Minibinder mutations against a DprA winged helix domain-containing protein

An arginine on a loop of the target meets the starting binder in three ways: it pairs with an aspartate, hydrogen-bonds to the backbone and lies against a tyrosine ring. The target is a DprA winged helix domain-containing protein from Oscillospiraceae, and the binder is a helical minibinder of 63 residues. All structures and outcomes here are in silico predictions, not measurements.

Target sequence: MAQRNNIVFWMWAQQAFGPGSGTPWHIYKSFPGGLEGFYRAGPRCWNRLDYVSEVQTESLAVCTAEEAMARLEYALRLGWQVVTPECEQYPQELRNISDPPAVLYIKGAEPRGLTGPKVAVAGARKALPESLDAARSIGYQLATAGGVVVTGEAVGVDAGVMEGVIAAGGRAVCVLPVDLSSPYMAKTAHLRRRVLEQGGALMTEYFSQRSPAQGGFQLRNRLITGLCPKVVLIQAAEKSGTMIYARHAAGQGRRLYVFPGPEGAGEFAGSRRLLREGAVPVYSGSEVLGTDRAIAMETPTAVKSPEGEPPKKQGLPERQELSFEQQAVLAQLEEGPHTVDELTEGCGMDPGKLLRLLTRMEMQGLIESAPGRRYSRPLKL

Starting binder: MDDFKIEMIEFFIELYENGLDDEEIIEKLYKNFGKLLSEEELKKFFSKYFDDDAYDIFKEIIK

In silico complex, binder last:
């Protein structure tokens, strides 16, 4: 009962100040009676504090302790763990970052049950084959050596490192920019299921967040690095979001390792800059942990690409698989390239919606860009 | 809040889920939404999802 009351006040504060705010920790440490005392002090007190805005006061006022308790009971019924700084299982590494989470929601293994060295691994979503091979190999080697890999949910490097951990029968933590029930990132959902089955965990700062919020990826990334004394970056272009991990690692005092990649590749321009700035070059998980290289000999078999070659043809899908709008665009393009304006008139669609449809169709390989701001049917099959 | 900003966020997430790299995402967001937002609004949006310098890269891409 008392432990649940402590959790309730952390959840209440987090909903008002938001994920990534240090204000709940400040209140806990400095306000008479901590967060419970703050709750009982009420809106008149809150309005007088220089670290509480008027909007935050309104947010604090609309959620009662009973509503926060109902949210806690709901989370526990779903089998989620709810972890706050007053809980023994709160990750110690997170206590020392500048913006520690007030609440973590966890599915799977408890943080204290995930024994072993923790290593964050991150990188590009559009990963080169060499980067995927490195991700799988490093993940396999870290897991085989008893390490716990911490990463995100994305395609590319995140997926590759999870595949490596899974192949080793090891454990990973996946930190999400959404709540634990969200369908976000279906393409890698199967990997998260396997992570849970093998005794890993899913972790998030969000009670309810179906899609990533603006700024949510960057906020989440601080947890990936903050959980780990060591951070490995596999592929980073110079101005990519992957470079933000390096900034977090530096600000949190974490040791940064970088896979160097092929010389001259633009996809590694940020990686090369980090190496020039002092990041440690690595080619294997054994080098990250400083363990015996004998473990690395088993990695090539387990971490090879599970799929093989990309599809050899880029032809149009059958019409039964296409939406009405997609079929209308393709019909207009039968006679040759068309501008957006011509397609808008011919399809009778809102210009903004058409632009987004055309962008999606291009990504699917259903159409191609042509000279003069036109689109055309693909020439390849 | 304007509906197109919500739509822009949703479209960003869709592009991200499909594995586009940061330059590709920036280019397609500008193509779809660039006339609806001021340069300052675009810079603020990109700073929430990318490196602080991402907008400068974006300006080079659209040149």
């Amino acid at each position: 009962m008392a432990q649940r009351n402590n959790i309730v006040f952390w959840m209440w504060a987090q909903q008002a100040f938001g994920p990534g705010s240090g204000t709940p920790w400040h209140i806990y440490k400095s306000f008479p009676g901590g967060l419970e005392g703050f709750y009982r002090a009420g809106p008149r007190c809150w309005n007088r504090l220089d670290y509480v805005s008027e909007v935050q006061t309104e947010s604090l006022a609309v959620c009662t302790a009973e509503e926060a308790m109902a949210r806690l009971e709901y989370a526990l019924r779903l089998g989620w763990q709810v972890v706050t700084p007053e809980c023994e299982q709160y990750p110690q590494e997170l206590r020392n970052i500048s913006d520690p989470p007030a609440v973590l929601y966890i599915k799977g293994a408890e943080p204290r049950g995930l024994t072993g060295p923790k290593v964050a691994v991150a990188g590009a979503r559009k990963a080169l084959p060499e980067s995927l091979d490195a991700a799988r190999s490093i993940g396999y080697q870290l897991a085989t050596a008893g390490g716990v890999v911490v990463t995100g949910e994305a395609v590319g490097v995140d997926a590759g490192v999870m595949e490596g951990v899974i192949a080793a029968g090891g454990r990973a933590v996946c930190v999400l920019p959404v709540d634990l029930s969200s369908p976000y990132m279906a393409k890698t959902a199967h990997l998260r299921r396997r992570v849970l089955e093998q005794g890993g965990a899913l972790m998030t700062e969000y009670f309810s967040q179906r899609s990533p919020a603006q700024g949510g990826f960057q906020l989440r990334n601080r947890l990936i690095t903050g959980l780990c004394p060591k951070v490995v970056l596999i592929q980073a272009a110079e101005k990519s979001g992957t470079m933000i991990y390096a900034r977090h690692a530096a600000g949190q005092g974490r040791r940064l390792y970088v896979f160097p990649g092929p010389e001259g590749a633009g996809e590694f321009a940020g990686s090369r800059r980090l190496l020039r700035e002092g990041a440690v070059p690595v080619y294997s998980g054994s080098e990250v942990l400083g363990t015996d290289r004998a473990i690395a000999m088993e990695t090539p078999t387990a971490v090879k690409s599970p799929e093989g070659e990309p599809p050899k043809k880029q032809g149009l899908p059958e019409r039964q698989e296409l939406s009405f709008e997609q079929q209308a665009v393709l019909a207009q393009l039968e006679e040759g390239p068309h501008t957006v304006d011509e397609l808008t008139e011919g399809c009778g669609m809102d210009p903004g919606k058409l632009l987004r449809l055309l962008t999606r169709m291009e990504m699917q390989g259903l159409i191609e860009s042509a000279p003069g701001r036109r689109y055309s049917r693909p020439l390849k099959l | 809040m304007d509906d197109f900003k919500i739509e822009m966020i949703e479209f960003f997430i869709e592009l991200y889920e499909n594995g586009l790299d940061d330059e590709e995402i920036i280019e397609k967001l500008y193509k779809n939404f660039g006339k609806l937002l001021s340069e300052e609004e675009l810079k603020k949006f990109f700073s929430k999802y990318f490196d602080d310098d991402a907008y400068d890269i974006f300006k080079e891409i659209i040149k």

That arginine is the target's Arg125, and its partners are the binder's Asp22, Leu20 and Tyr16. The binder's first two helices also lie against a target helix carrying Arg356, Thr359, Arg360 and Met363, while its third helix runs along the target stretch from Gln214 to Gln218. Every mutation is made in the binder, and each mutant is compared with the reference, the best design up to that point.

The first mutant combines Y49R and I57T. The binder's Tyr49, in helix 3, rests against target Gln214 and Phe217 and hydrogen-bonds to the Gln214 backbone, while Ile57, in helix 4, touches target Lys239. For binding to the target, the pair is predicted to be very harmful, and it is dropped. The mutant has no reliable modelled pose, so its contacts cannot be read. Replacing a ring with a flexible, charged chain may spoil the packing, but the smaller, more polar Thr57 could equally be responsible.

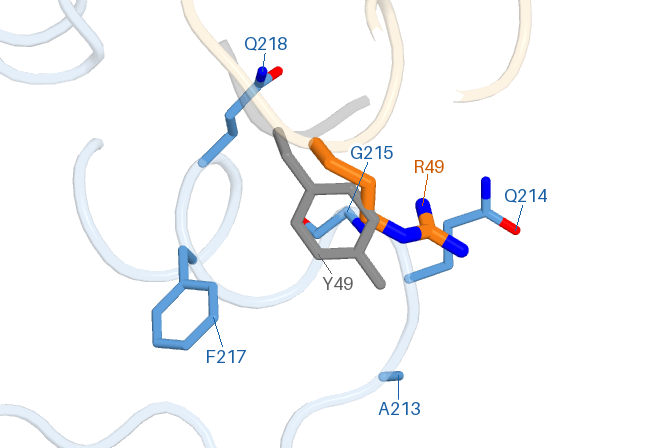
Y49R laid onto the reference pose near target Gln214 and Phe217, with the old side chain in gray, the new one in orange and target residues in blue. In every panel, a dashed line is a polar contact in that particular model; only those that persist from model to model count as bonds in the text.

D51G removes the side chain of Asp51, which sits in the binder loop after helix 3 and forms a salt bridge with target Arg247. The predicted effect on binding is neutral, and the reference stays. Gly51 only grazes target Gln218 and Ile244. Elsewhere, binder Asp56 gains a salt bridge with target Lys239, and binder Lys28 loses its bridge to target Glu362. The gains and losses may roughly cancel.

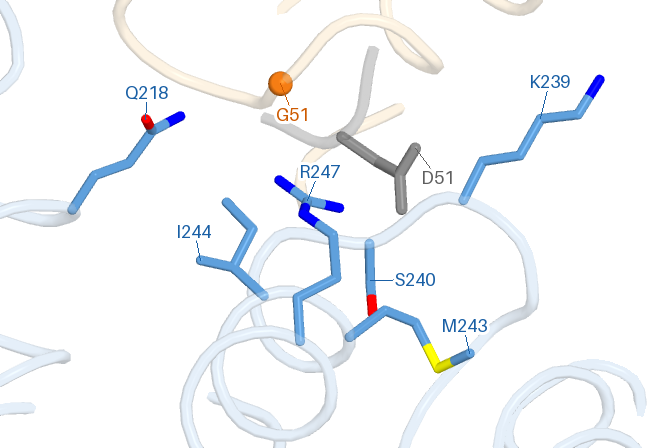
D51G with target Gln218, Lys239, Ile244 and Arg247.

K48G takes away a helix 3 lysine that leans on target Gln214. Were the binder to take on K48G, the expected result would be an improvement in binding, so this mutant becomes the reference. Gly48 makes a backbone-to-backbone hydrogen bond with target Gly215. Binder Tyr16 also gains a hydrogen bond to target Arg125, while Asp22 loses touch with target Ser240. Glycine usually costs a helix some stability, but here the absence of a side chain probably lets the two main chains approach closely enough to bond.

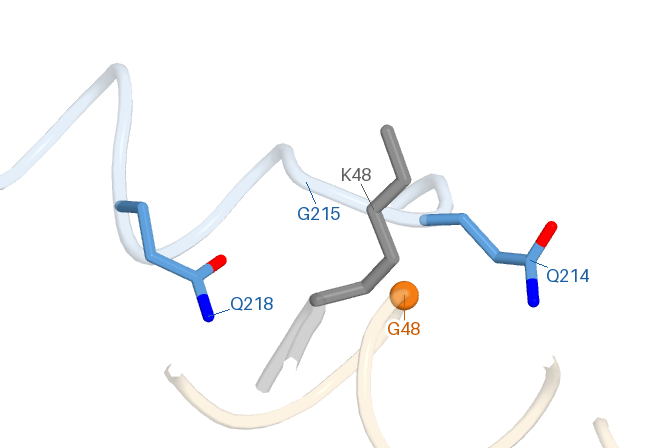
K48G with target Gln214, Gly215 and Gln218.

L15T alters a helix 1 leucine that sits against target Met363. Carrying L15T, the binder is impaired in predicted binding relative to the reference, and the leucine is kept. Thr15 still reaches Met363, but the hydrogen bond between binder Tyr16 and target Arg125 disappears. Threonine is shorter, more polar and less suited to a helix, so it is probably a poorer partner for the greasy methionine side chain.

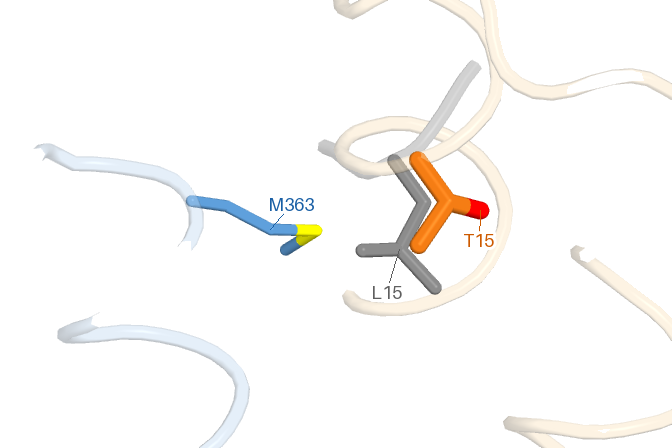
L15T with target Met363.

G19Q adds a side chain in the loop after helix 1, where the binder's Gly19 just brushes target Arg125, Lys126 and Val155. The G19Q mutant is predicted to bind much less tightly than the reference and is set aside. Gln19 hydrogen-bonds to the Arg125 backbone and touches Val155, and binder Lys28 and Tyr49 pick up contacts with target Met363 and Phe217 respectively. These added contacts do not explain the loss. One possibility is that the turn needs a backbone shape that glycine adopts more easily than other residues.

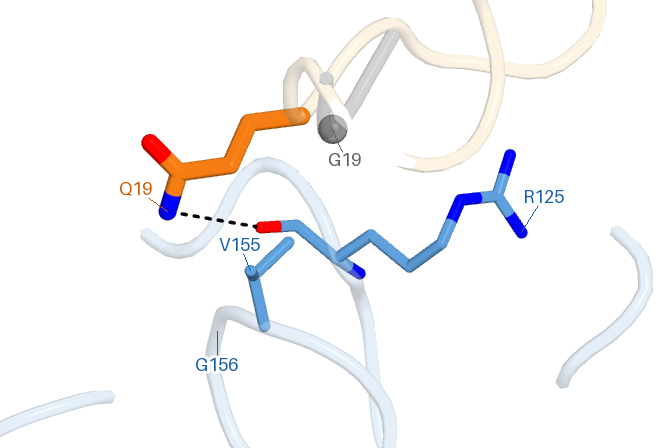
G19Q with target Arg125, Val155 and Gly156.

E7F replaces the helix 1 glutamate that forms a salt bridge with target Arg356. Here the mutation sharply lowers predicted binding, and Glu7 stays. Phe7 finds no lasting contact with the target, the binder shifts position, and its Tyr16 loses the hydrogen bond to target Arg125. A phenyl ring can stack on an arginine but cannot balance its charge, and the shift suggests that the charge pair helps hold the binder in place.

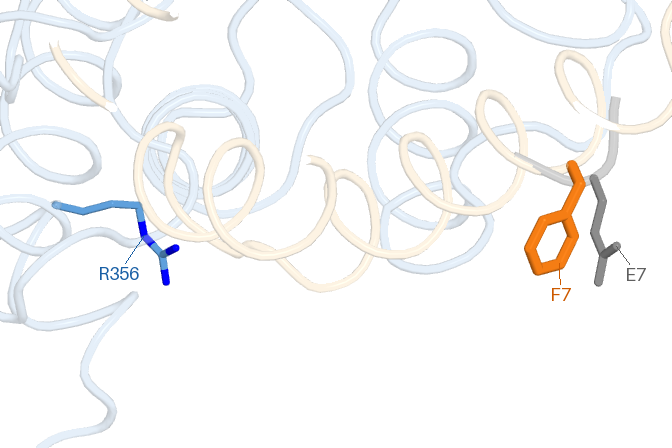
E7F with target Arg356.

Y16M changes the helix 1 tyrosine that nestles among target Arg125, Met185 and Phe217 and hydrogen-bonds to Arg125. For binding to the target, Y16M is computed to be severely harmful, and it is not kept. No dependable pose emerges. Methionine is hydrophobic but has neither a flat ring nor a hydroxyl, so it probably cannot serve the arginine and the two nonpolar neighbors at once.

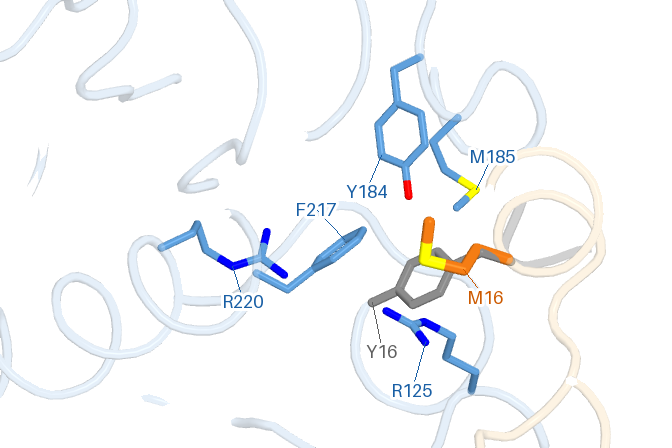
Y16M with target Arg125, Tyr184, Met185, Phe217 and Arg220.

K44S and F50L come together in helix 3. The binder's Lys44 has no persistent target contact, and Phe50 hydrogen-bonds through its backbone to target Gln218. The effect of the pair on predicted binding is positive, and both join K48G in the reference. Leu50 keeps the bond to Gln218, Ser44 gains a backbone hydrogen bond to target Gln214, and binder Ser47 gains one to Gln218. Binder Asp51 loses its salt bridge with target Arg247. Smaller side chains may let helix 3 settle with more of its backbone engaged, although neither mutation can be credited separately.

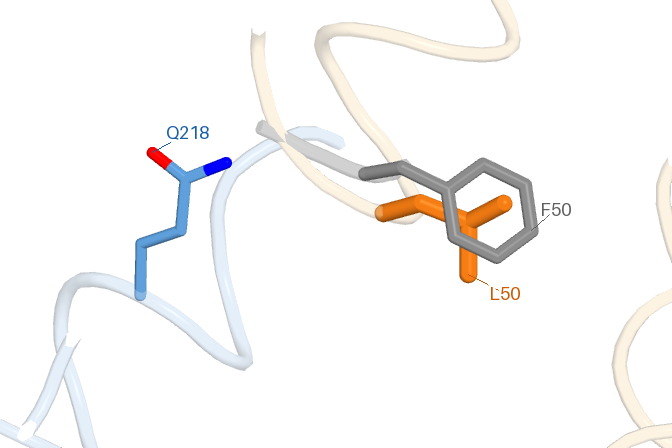
F50L with target Gln218.

The next mutant pairs K31L with L50Q. The binder's Lys31, in helix 2, touches target Leu355 and hydrogen-bonds to target Tyr375, while Leu50 has its backbone bond to target Gln218. Were the binder to take on both, the predicted result would be a large loss of binding, so neither is adopted. The mutant cannot be placed on the target with confidence. Leucine cannot make the lysine's side-chain hydrogen bond, and glutamine puts a polar group where phenylalanine and leucine have both been accommodated. Either change could account for the result.

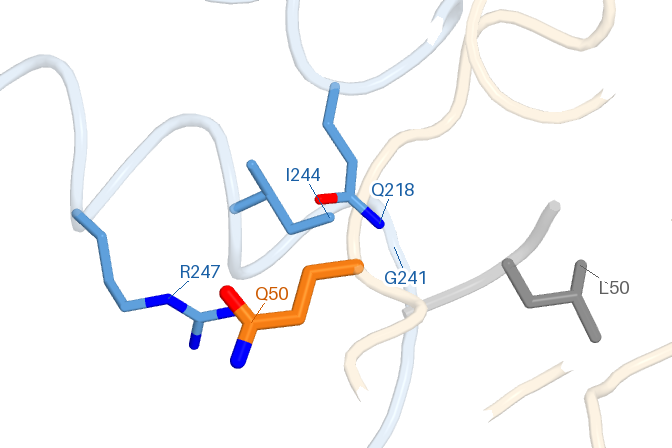
L50Q laid onto the reference pose near target Gln218, Gly241, Ile244 and Arg247.

D21W and Y49L alter separate parts of the binder. Asp21, in the loop before helix 2, lies against target Lys126, and Tyr49 now rests on target Ala213 and Gln214. Carrying both mutations, the binder is greatly impaired in predicted binding, and the reference is unchanged. The modelled pose is too uncertain to interpret. Tryptophan puts bulk in place of a small acid beside a lysine, and leucine removes the ring at position 49. Both mutants lacking that ring fare badly, but each has a second mutation that could be the cause.

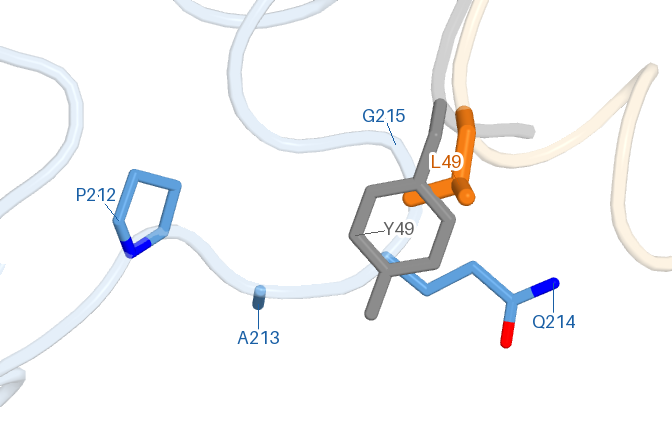
Y49L with target Pro212, Ala213, Gln214 and Gly215.

E60D shortens a helix 4 glutamate that makes no stable contact with the target. This mutant is expected to bind about as tightly as the reference and is not carried forward. Asp60 also stays clear of the target, so a change that preserves the charge plausibly matters little. The salt bridge between binder Asp51 and target Arg247 returns, with no evident benefit.

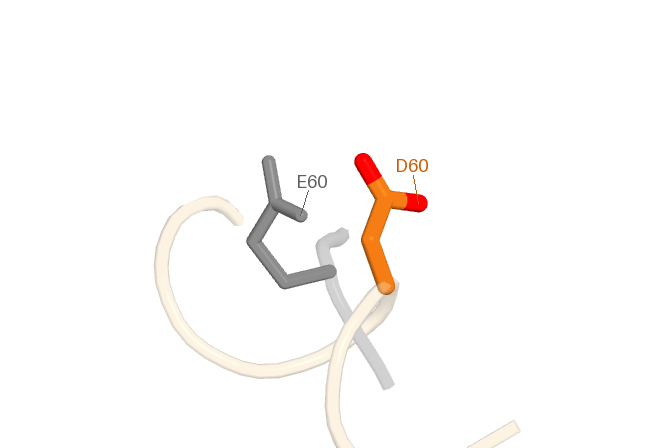
E60D, with no target residue near enough to be drawn.

D51G is now made in the reference that carries K44S, K48G and F50L, where Asp51 touches target Ile244 and has no bridge to Arg247. Here D51G raises predicted binding and joins the reference. Gly51 again makes only glancing contact with target Gln218 and Ile244, and binder Leu50 loses its backbone bond to Gln218, so no new contact explains the gain. The earlier, neutral D51G gave up a salt bridge, whereas this one may simply remove an unpaired charge from beside a hydrophobic residue. The value of a mutation can depend on those already present.

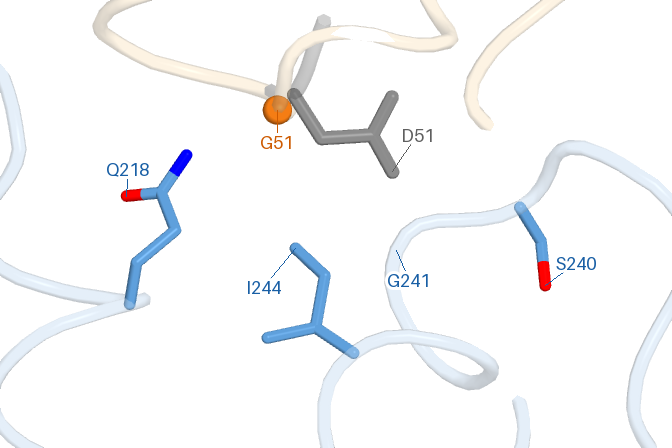
D51G with target Gln218, Ser240, Gly241 and Ile244.

Y49W enlarges the helix 3 ring that lies on target Ala213 and Gln214. For binding to the target, Y49W is predicted to be inconsequential, and the tyrosine stays. Trp49 keeps both contacts, reaches target Pro212 and forms a backbone hydrogen bond to target Gln218, while binder Ser44 loses its bond to Gln214. Taken with the arginine and leucine mutants, this suggests that an aromatic ring suits the position and that a larger one adds little.

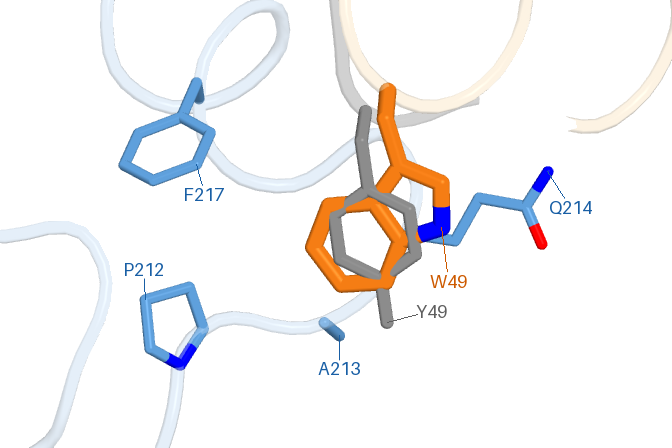
Y49W with target Pro212, Ala213, Gln214 and Phe217.

E17T changes a helix 1 glutamate that contacts target Tyr184 and Met185 and hydrogen-bonds to the Met185 backbone. The computed effect of E17T on binding is neutral, so Glu17 remains. Thr17 touches both residues without making the hydrogen bond, and binder Tyr16 loses its bond to target Arg125. Neither bond appears essential, which hints that the damage from Y16M owes more to losing the ring than the hydroxyl.

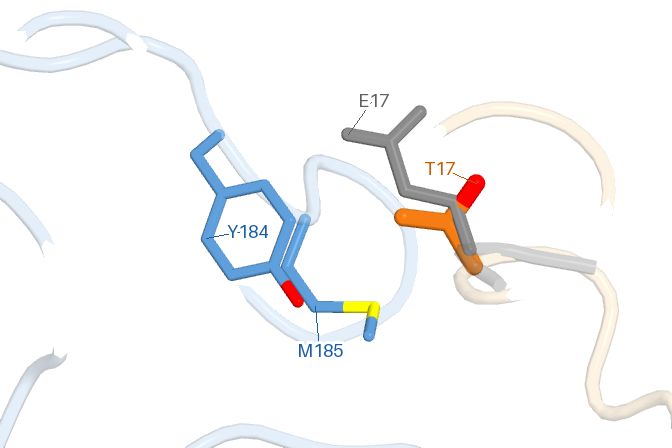
E17T with target Tyr184 and Met185.

The best design overall carries K44S, K48G, F50L and D51G. It has a confidently modelled interface and is predicted to bind far better than the starting binder.

Final binder: MDDFKIEMIEFFIELYENGLDDEEIIEKLYKNFGKLLSEEELKSFFSGYLGDDAYDIFKEIIK

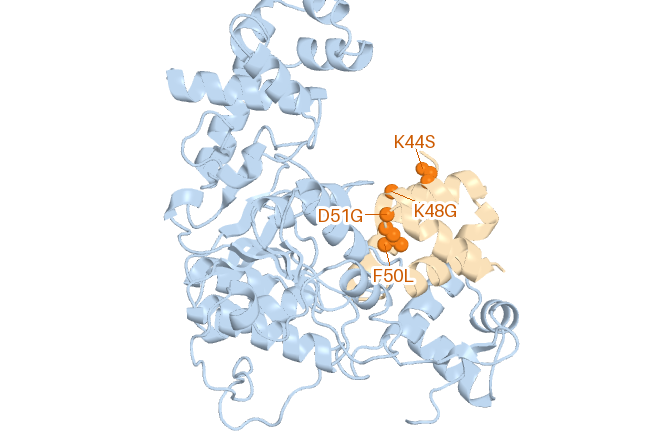
The final complex, with the target in pale blue, the binder in pale orange and the side chains that differ from the start as orange spheres.

Against this target, the predictions favor a binder whose first helix offers an acid at position 7 to target Arg356, a leucine-like side chain at 15 to Met363, and a tyrosine at 16 to Arg125, Met185 and Phe217, with glycine in the turn at 19. The binder's Glu14, Asp22 and Glu24 pair with target Arg360, Arg125 and Lys126, and its Phe11 and Asn32 lie against the Arg356 helix, though none of these is tested by mutation. Along target Gln214 to Gln218, the predictions favor small residues and backbone hydrogen bonding: glycine at binder position 48, serine at 44 together with leucine at 50, and glycine at 51 once those are in place. Tyrosine and tryptophan both serve at 49, and positions 17 and 60 tolerate the changes tried.

The predictions argue against trading the acid at 7 for a hydrophobic ring, putting a small polar residue at 15, removing the ring at 16 or adding a side chain at 19. Less certainly, because the evidence comes from double mutants, they also discourage a nonaromatic residue at 49, a polar one at 50, bulk at 21 and the loss of Lys31 or Ile57.